A nanobody on the strands and loops of ribosomal protein uL24

The surface covered here is a patch of short strands and neighboring loops on uL24, a protein of the bacterial large ribosomal subunit. The binder is a 126-residue nanobody, and both chains are numbered sequentially, without antibody numbering. Every structure and outcome below is computed, and none rests on a binding measurement.

Target: MYKFKVNDTIQVTAGKDKGRTGKVLEVDPKAHKVLVEGINLYKKHIKPKGNEAGQILTLPRALSVASVALVCPSCGKPTRVGFDASQEPKVRVCHRCRQVINATTTTKKSK

Starting nanobody: QVQLVESGGGLVQAGGSLRLSCAVSGRTSDVFISGWFRQAPGKEREFVAGIRRSIPVTYVADSAKGRFTISRDNAKNSVYLQMDSLKPEDTALYYCAAVSRLLDELEIEPSDVDYWGQGTQVTVSS

Predicted structure:
Amino acid sequence: MYKFKVNDTIQVTAGKDKGRTGKVLEVDPKAHKVLVEGINLYKKHIKPKGNEAGQILTLPRALSVASVALVCPSCGKPTRVGFDASQEPKVRVCHRCRQVINATTTTKKSK
Amino acid sequence: QVQLVESGGGLVQAGGSLRLSCAVSGRTSDVFISGWFRQAPGKEREFVAGIRRSIPVTYVADSAKGRFTISRDNAKNSVYLQMDSLKPEDTALYYCAAVSRLLDELEIEPSDVDYWGQGTQVTVSS
Repeated sequence: MYKFKVNDTIQVTAGKDKGRTGKVLEVDPKAHKVLVEGINLYKKHIKPKGNEAGQILTLPRALSVASVALVCPSCGKPTRVGFDASQEPKVRVCHRCRQVINATTTTKKSK
Repeated sequence: QVQLVESGGGLVQAGGSLRLSCAVSGRTSDVFISGWFRQAPGKEREFVAGIRRSIPVTYVADSAKGRFTISRDNAKNSVYLQMDSLKPEDTALYYCAAVSRLLDELEIEPSDVDYWGQGTQVTVSS
């Protein structure tokens, strides 16, 4: 079980977006990265061809999980995530308030 | 495992339109980016368009910009390429592609692709 799931709320702990919160849109547990709504936006110049006008896009960039903390839905504070393996399936537990973290029901994905 | 099946290719006159479909099956939750590539005879496979699964962010290669639109229907697990104002230069075998890594860029290289479809032929006559 991975400590982050889609629809978790996270707070950014490092970089230009430090302190901002957002909803997790995607989780790549193999790469230890998350894509977060409205966070880590960057401008990309789409290269012009033959002096044809380029394009500037504002795109989200995935964050390393080292740069985020889960915001516990129970206590509302950034927390480290523990696991209670005595449950099946095992559950995530907030290190601060010790409540079970049930993150996946707050909003459905939409475009 | 993810499987990709393309359809919608065919013969069309220059200036015409086609809509390609890619049915995505298997572990669809493993796919973060879907896209289209094409390969004309004697040429290397080239990127056409990409779309991110979770947000409506797309990128279309310069050769197709303003003419092609990539979209998806998550309820049908399908990715589409709407091709308008077709030119003979668009004649190629079109491949659906899926990436199971959370990449920053939607302009993906063939080496980034984890799953390929078998391809659907598009032929544009003058």

On the target, acidic E26 and D28 lie among hydrophobic L25, V27, V34 and L35, while L59, P60, A62 and basic K44 and R61 complete the patch. At the start, the binder's F32 in CDR1 lies along target residues 26 to 28. From CDR2, R53 and S54 engage target E26, and I55 and V57 meet target P60 and L59. From CDR3, L102 bonds to target D28, while D104 and E105 pair with target R61 and K44. Each design makes several swaps in the template, the best sequence so far, and is compared with it.

The first design combines F32W, Y59N and D104P and is less likely to bind, by the model. It has no reliable placement, so only the old contacts can be read. Tryptophan needs more room than F32 along the target strand, and proline gives up the charge that D104 offers target R61. Either could matter, as could the swap at Y59, which has no steady partner.

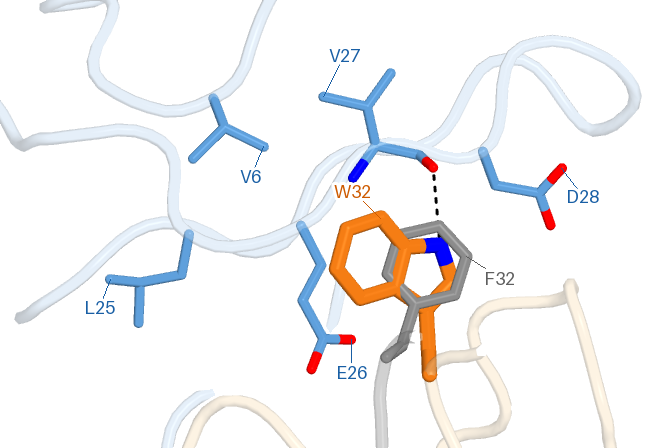
F32W beside target E26, V27 and D28, with the old side chain gray, the new one orange and target residues blue. Only one of the repeated predictions is pictured each time, with dashes for its possible hydrogen bonds; the text goes by what most predictions agree on, which may be fewer bonds.

With V57L, Y59F and L102V, predicted binding is essentially unchanged, and the template stays. L57 still meets target L59. The smaller V102 keeps the backbone hydrogen bond to target D28 and trades target V34 and A62 for V27. The binder shifts, and R52 replaces R53 in the salt bridge to target E26, so gains and losses may cancel.

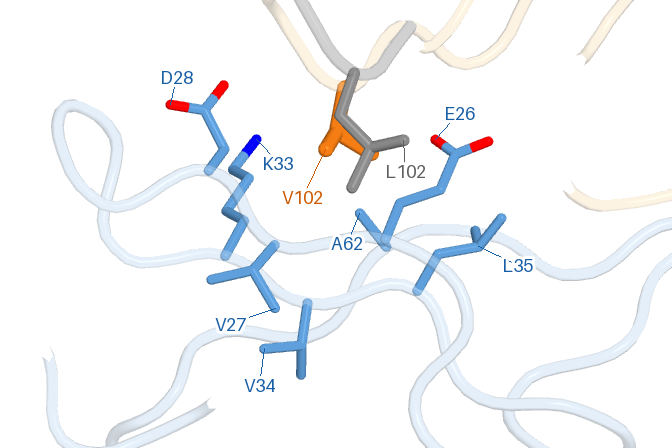
L102V among target E26, V27, D28, V34 and A62.

The swaps I55L, L102I and I108L are predicted to boost binding, and this design becomes the template. L55 in CDR2 reaches target L25 as well as P60. I102 keeps the bond to target D28 and exchanges target A62 for V27, while L108 has no steady contact. Again R52 takes over target E26 from R53, and binder G66 gains a backbone hydrogen bond to target E52. Since leucine and isoleucine differ in branching alone, a better fit of shape is a plausible reason.

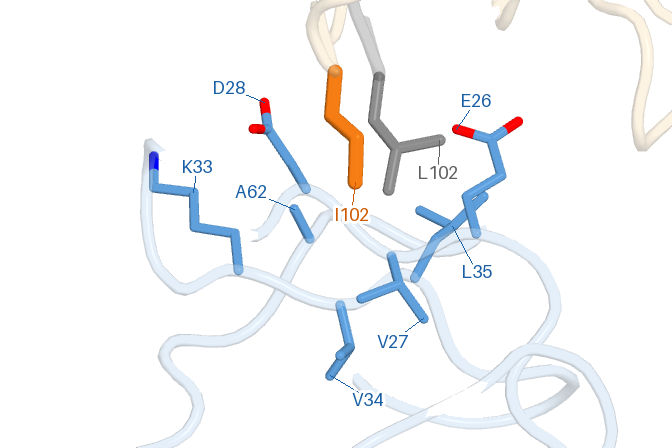
L102I against target E26, V27, D28 and V34.

A design carrying D30S, F32K and P56G is more likely to bind, by the model, and all three are kept. K32 rests on target E26 as phenylalanine did, but adds a hydrogen bond to the backbone of target V27, although the G66 bond is lost. Positions 30 and 56 make no steady contact. Removing an acid and adding a base may also suit CDR1's approach to this acidic strand.

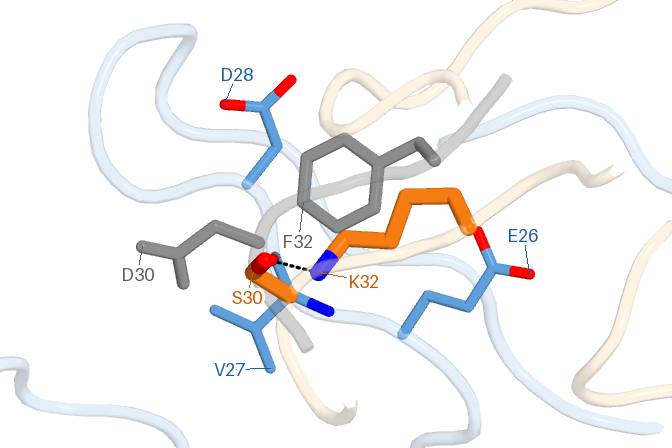
F32K and D30S near target E26, V27 and D28.

Next, R53W, V57T and E107K bring a predicted boost in binding and pass into the template. Positions 53 and 107 have no steady partner before or after, and T57 only grazes target L59, as valine did. The salt bridge from D104 to target R61 even disappears. The contacts do not explain this gain.

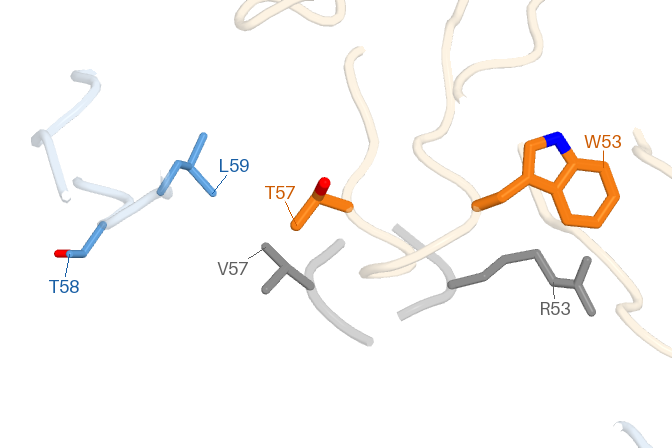
V57T and R53W, with target T58 and L59.

Together, S29A, R101S and D104P are predicted to diminish binding sharply, and the model cannot place the binder with certainty. In the template, S29 has no steady partner, R101 brushes target D28, and D104 lies against target R61 while bonding to the backbone of target A62. Proline cannot make that bond with its side chain, but the loss cannot be assigned to one swap.

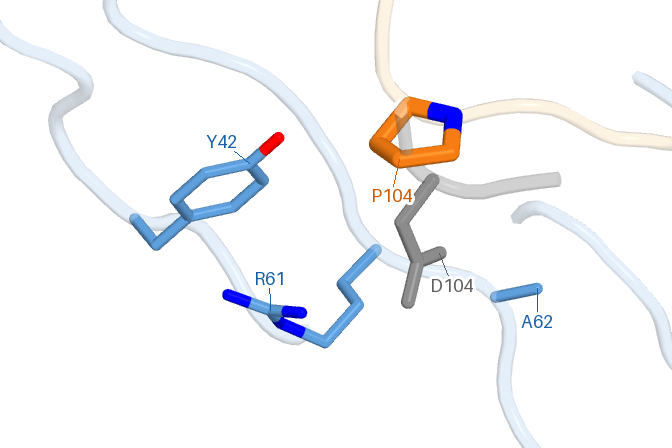
D104P beside target Y42, R61 and A62.

When D104P comes with L106P and P110E, the design is about as likely to bind as the template, by the model, and is not adopted. P104 only skims target Y42 and R61, P106 loses a faint touch on target K44, and E110 has no steady partner. I102 also leaves target K33. Proline at 104 is thus tolerable in some company, and does not by itself account for the earlier losses.

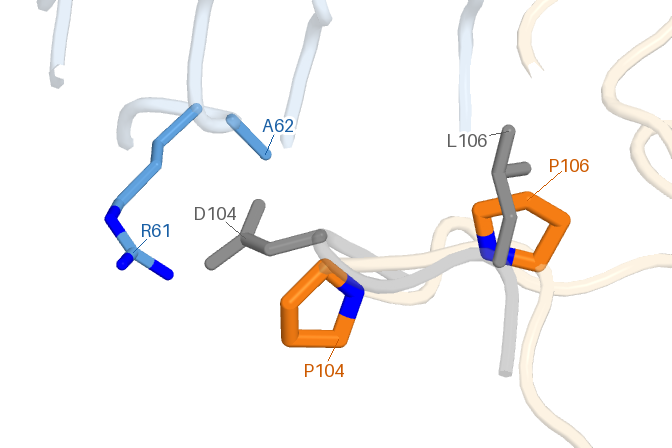
D104P and L106P, with target R61 and A62.

The combination K32R, R101K and I102M leaves the binder far less likely to bind, by the model. R32 keeps the bond to target V27 and adds a salt bridge to target E26, but the binder shifts and R52 no longer lies against that glutamate. K101 loses its light touch on target D28, and M102 loses both target V34 and the backbone bond to D28. The new charge pair apparently cannot repay these disruptions.

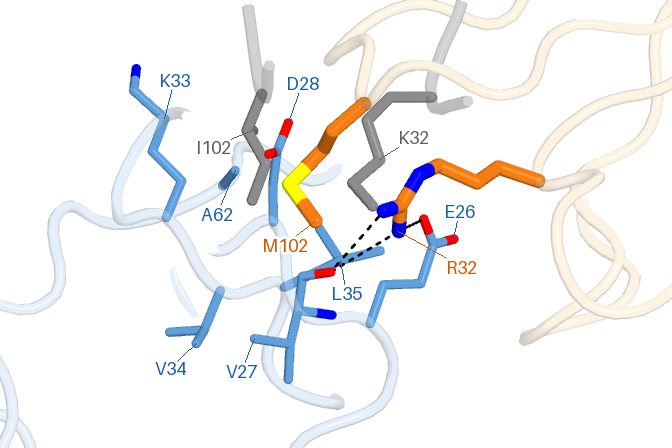
I102M and K32R along target E26, V27, D28, K33 and A62.

Predicted binding falls steeply with S54R, L55G and L106W, and no dependable complex emerges. The small S54 had lain against target L25 and hydrogen-bonded to target E26, where arginine may not fit. Glycine removes the side chain that covered target L25 and P60, and tryptophan adds bulk where L106 only brushed target K44.

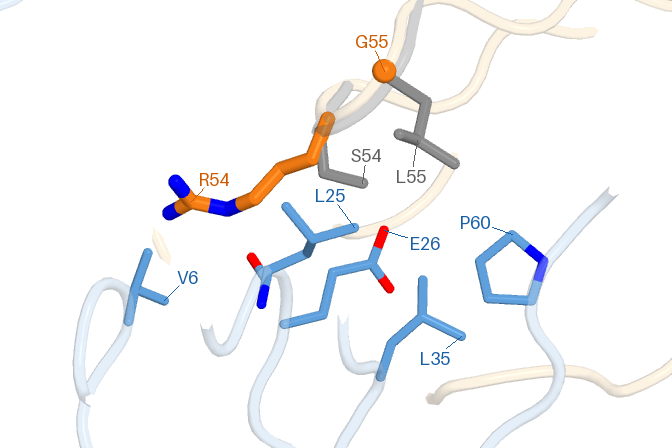
S54R and L55G laid onto the earlier design's pose, near target L25, E26 and P60.

A design with S54Y, S100Y and L106E is much less likely to bind, by the model, and its position is unresolved. S100 and L106 had little or no contact to lose, which points tentatively to position 54. Tyrosine retains a hydroxyl but carries it far beyond the place from which serine bonds to target E26.

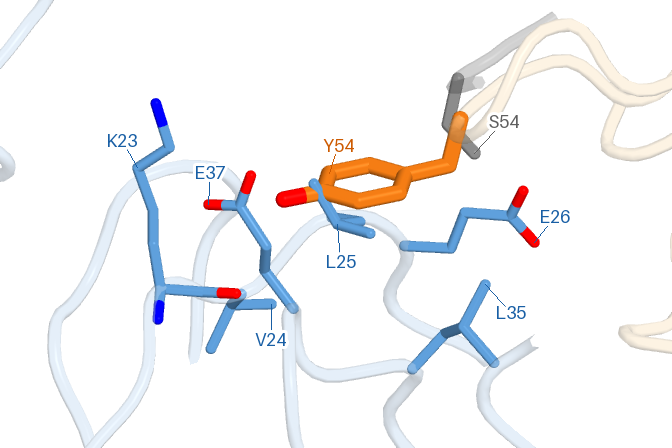
S54Y laid onto the earlier design's pose, beside target L25, E26 and L35.

Joining S54Y to T57I and R101I is predicted to diminish binding greatly. The binder sits in a different orientation, with Y54 against target E26, L35 and P60 and bonded to E26 through backbone. I57 moves from target L59 to D28, and I101 from target D28 to a faint touch on T106. This rearrangement is consistent with a ring being too large for the serine's place.

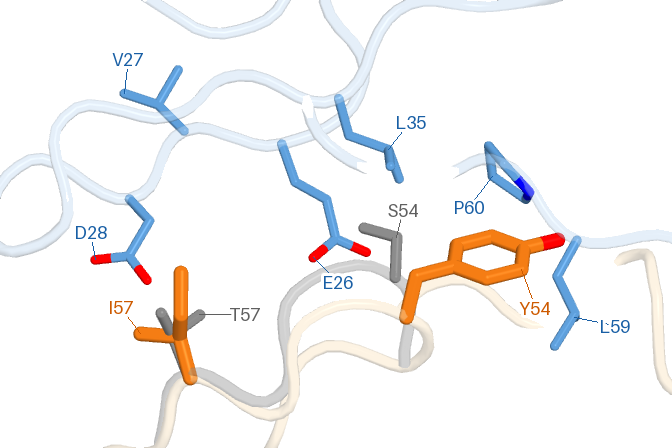
S54Y and T57I, with the old binder laid onto the new pose, near target E26, D28, L35 and P60.

For R52I, T57S and I102L, the model predicts a large drop in binding and finds no settled arrangement. R52 had lain across target E26 and L35 and formed a salt bridge with the glutamate, which isoleucine cannot do. T57 had only grazed target L59. Leucine at 102 was accommodated in the starting design, so the lost charge is the more obvious suspect.

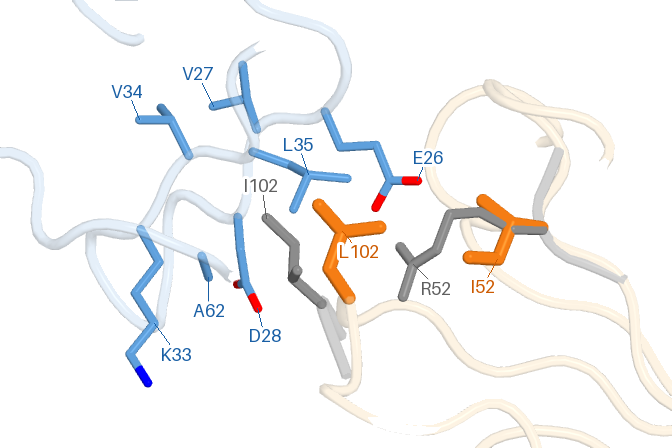
I102L and R52I laid onto the earlier design's pose, with target E26, D28, V34 and L35.

The set L55A, S100R and I102R makes binding far less likely, by the model, with no trustworthy placement. Alanine shortens the side chain that spanned target L25 and P60. Arginine at 100, previously without a partner, and at 102 might seem to suit the nearby acids. However, I102 also lies against target V27 and V34, where a long charged group probably fits poorly.

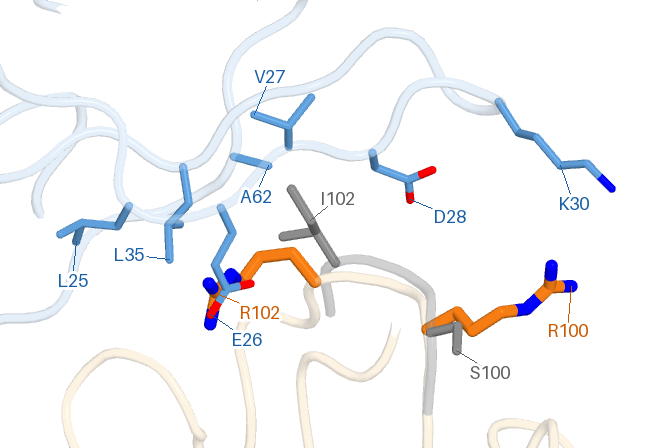
I102R and S100R laid onto the earlier design's pose, near target E26, V27 and D28.

Combining K32R, S54Y and D104E is predicted to diminish binding severely, and the complex is too uncertain to read. The swaps enlarge K32 and S54, both on target E26, and lengthen D104 beside target R61 and A62. Every substitution of S54 so far adds bulk and accompanies a large loss, which suggests crowding.

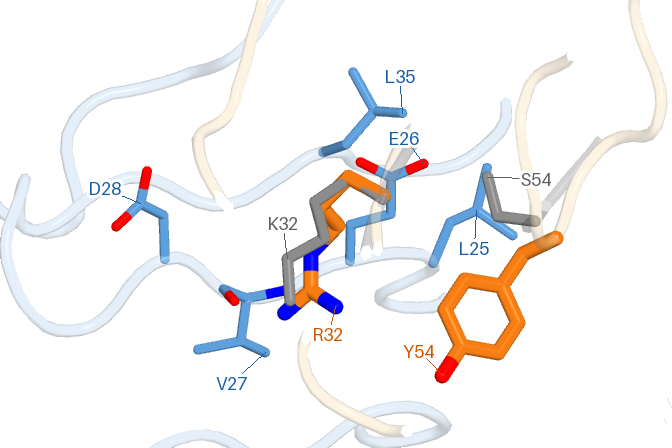
S54Y and K32R laid onto the earlier design's pose, along target L25, E26 and V27.

With R101S, L106P and P110E, all in CDR3, the binder is more likely to bind, by the model, and becomes the template. S101 brushes target D28 as arginine did, and P106 and E110 have no steady contact. The binder shifts, so that D104 regains its salt bridge to target R61 but loses its bond to target A62, and I102 leaves target K33. The effect may be indirect, through loop shape. L106P and P110E gave no gain alongside D104P, and R101S appeared in a large loss, so context evidently matters.

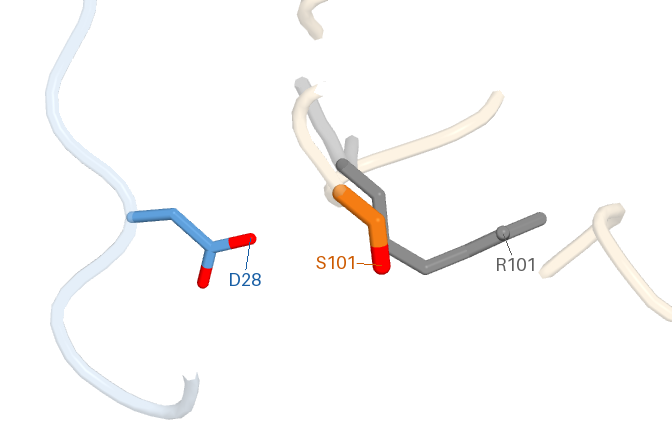
R101S next to target D28.

Introducing S100I, I102L and D104S strongly diminishes predicted binding. I100 loses serine's faint touch on target D28. L102 keeps the backbone bond to D28 and most of its neighbors, but lets go of target V27. S104 only skims target Y42 and R61 and cannot form the salt bridge. Poorer fit and lost charge may add together.

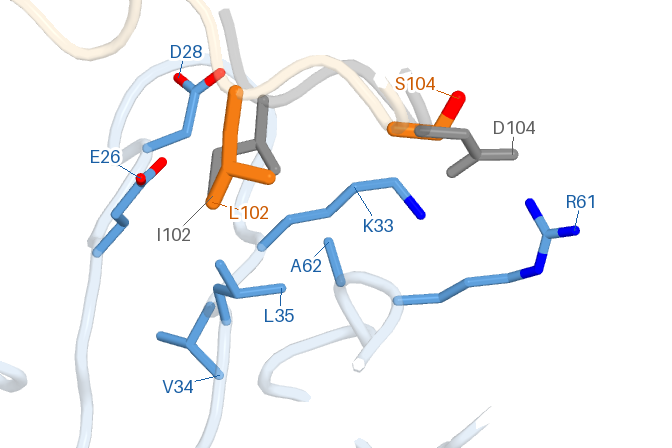
I102L and D104S, with target D28, V34, R61 and A62.

The design bearing R52S, Y59I and S100R is far less likely to bind, by the model, which gives it no firm position. Serine has neither the charge nor the reach of R52 for target E26 and L35. Y59 and S100 had only lightly touched target K44 and D28, so suspicion again falls mainly on position 52.

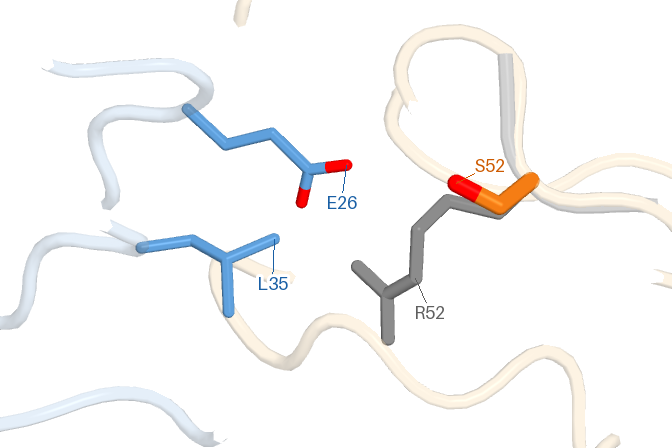
R52S laid onto the earlier design's pose, facing target E26 and L35.

The swaps K32H, R52Q and E105W are predicted to diminish binding, and the template stands. H32 keeps the bond to target V27 and adds one to target E26, whereas Q52 loses the salt bridge and only grazes target E26 and L35. W105 spreads over target K44, I46, L57 and L59 but gives up the charge pair with K44, and D104 gains a backbone bond to target Y42. The added contacts seem not to make up for the lost salt bridges.

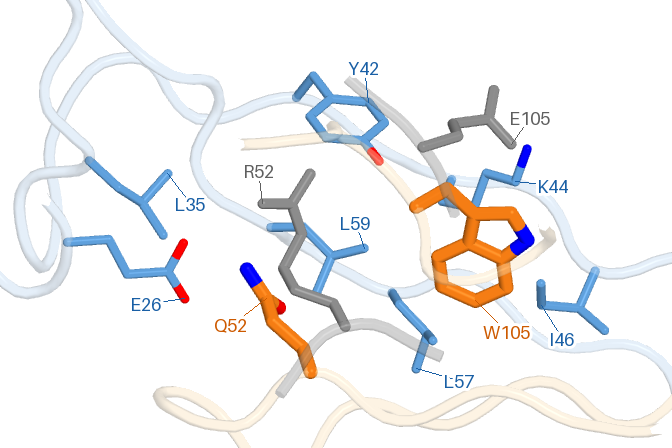
E105W and R52Q, with target E26, L35, K44, I46, L57 and L59.

The best design overall is the template completed by R101S, L106P and P110E. It also carries D30S, F32K, R53W, I55L, P56G, V57T, L102I, E107K and I108L. By the model, it is far more likely to bind than the starting nanobody, and its interface is predicted with confidence.

Final nanobody: QVQLVESGGGLVQAGGSLRLSCAVSGRTSSVKISGWFRQAPGKEREFVAGIRWSLGTTYVADSAKGRFTISRDNAKNSVYLQMDSLKPEDTALYYCAAVSSILDEPKLEESDVDYWGQGTQVTVSS

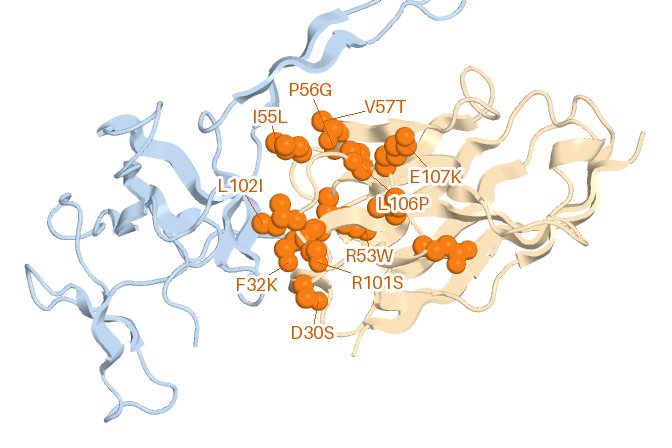
The final complex, with the target pale blue, the binder pale orange and side chains that differ from the start as orange spheres.

The predictions favor a binder organized around target E26, though no swap is tested alone. That glutamate is best served by arginine at binder position 52 for the salt bridge, a small serine at 54 for a hydrogen bond, and lysine at 32, which also bonds to the backbone of target V27. Leucine at 55 covers target L25 and P60. Isoleucine at 102 fits against target V27, V34, L35 and A62 while holding a backbone bond to D28. Acids at 104 and 105 complement target R61 and K44, although the one at 104 is sometimes dispensable, and framework K65 rests on target K49.

The predictions disfavor designs that put bulk at 54, remove the charge at 52, shrink 55, or place arginine at 32 or a long flexible side chain at 102. On this surface they favor compact hydrophobic shapes and well-placed charges over larger side chains that simply touch more of the target.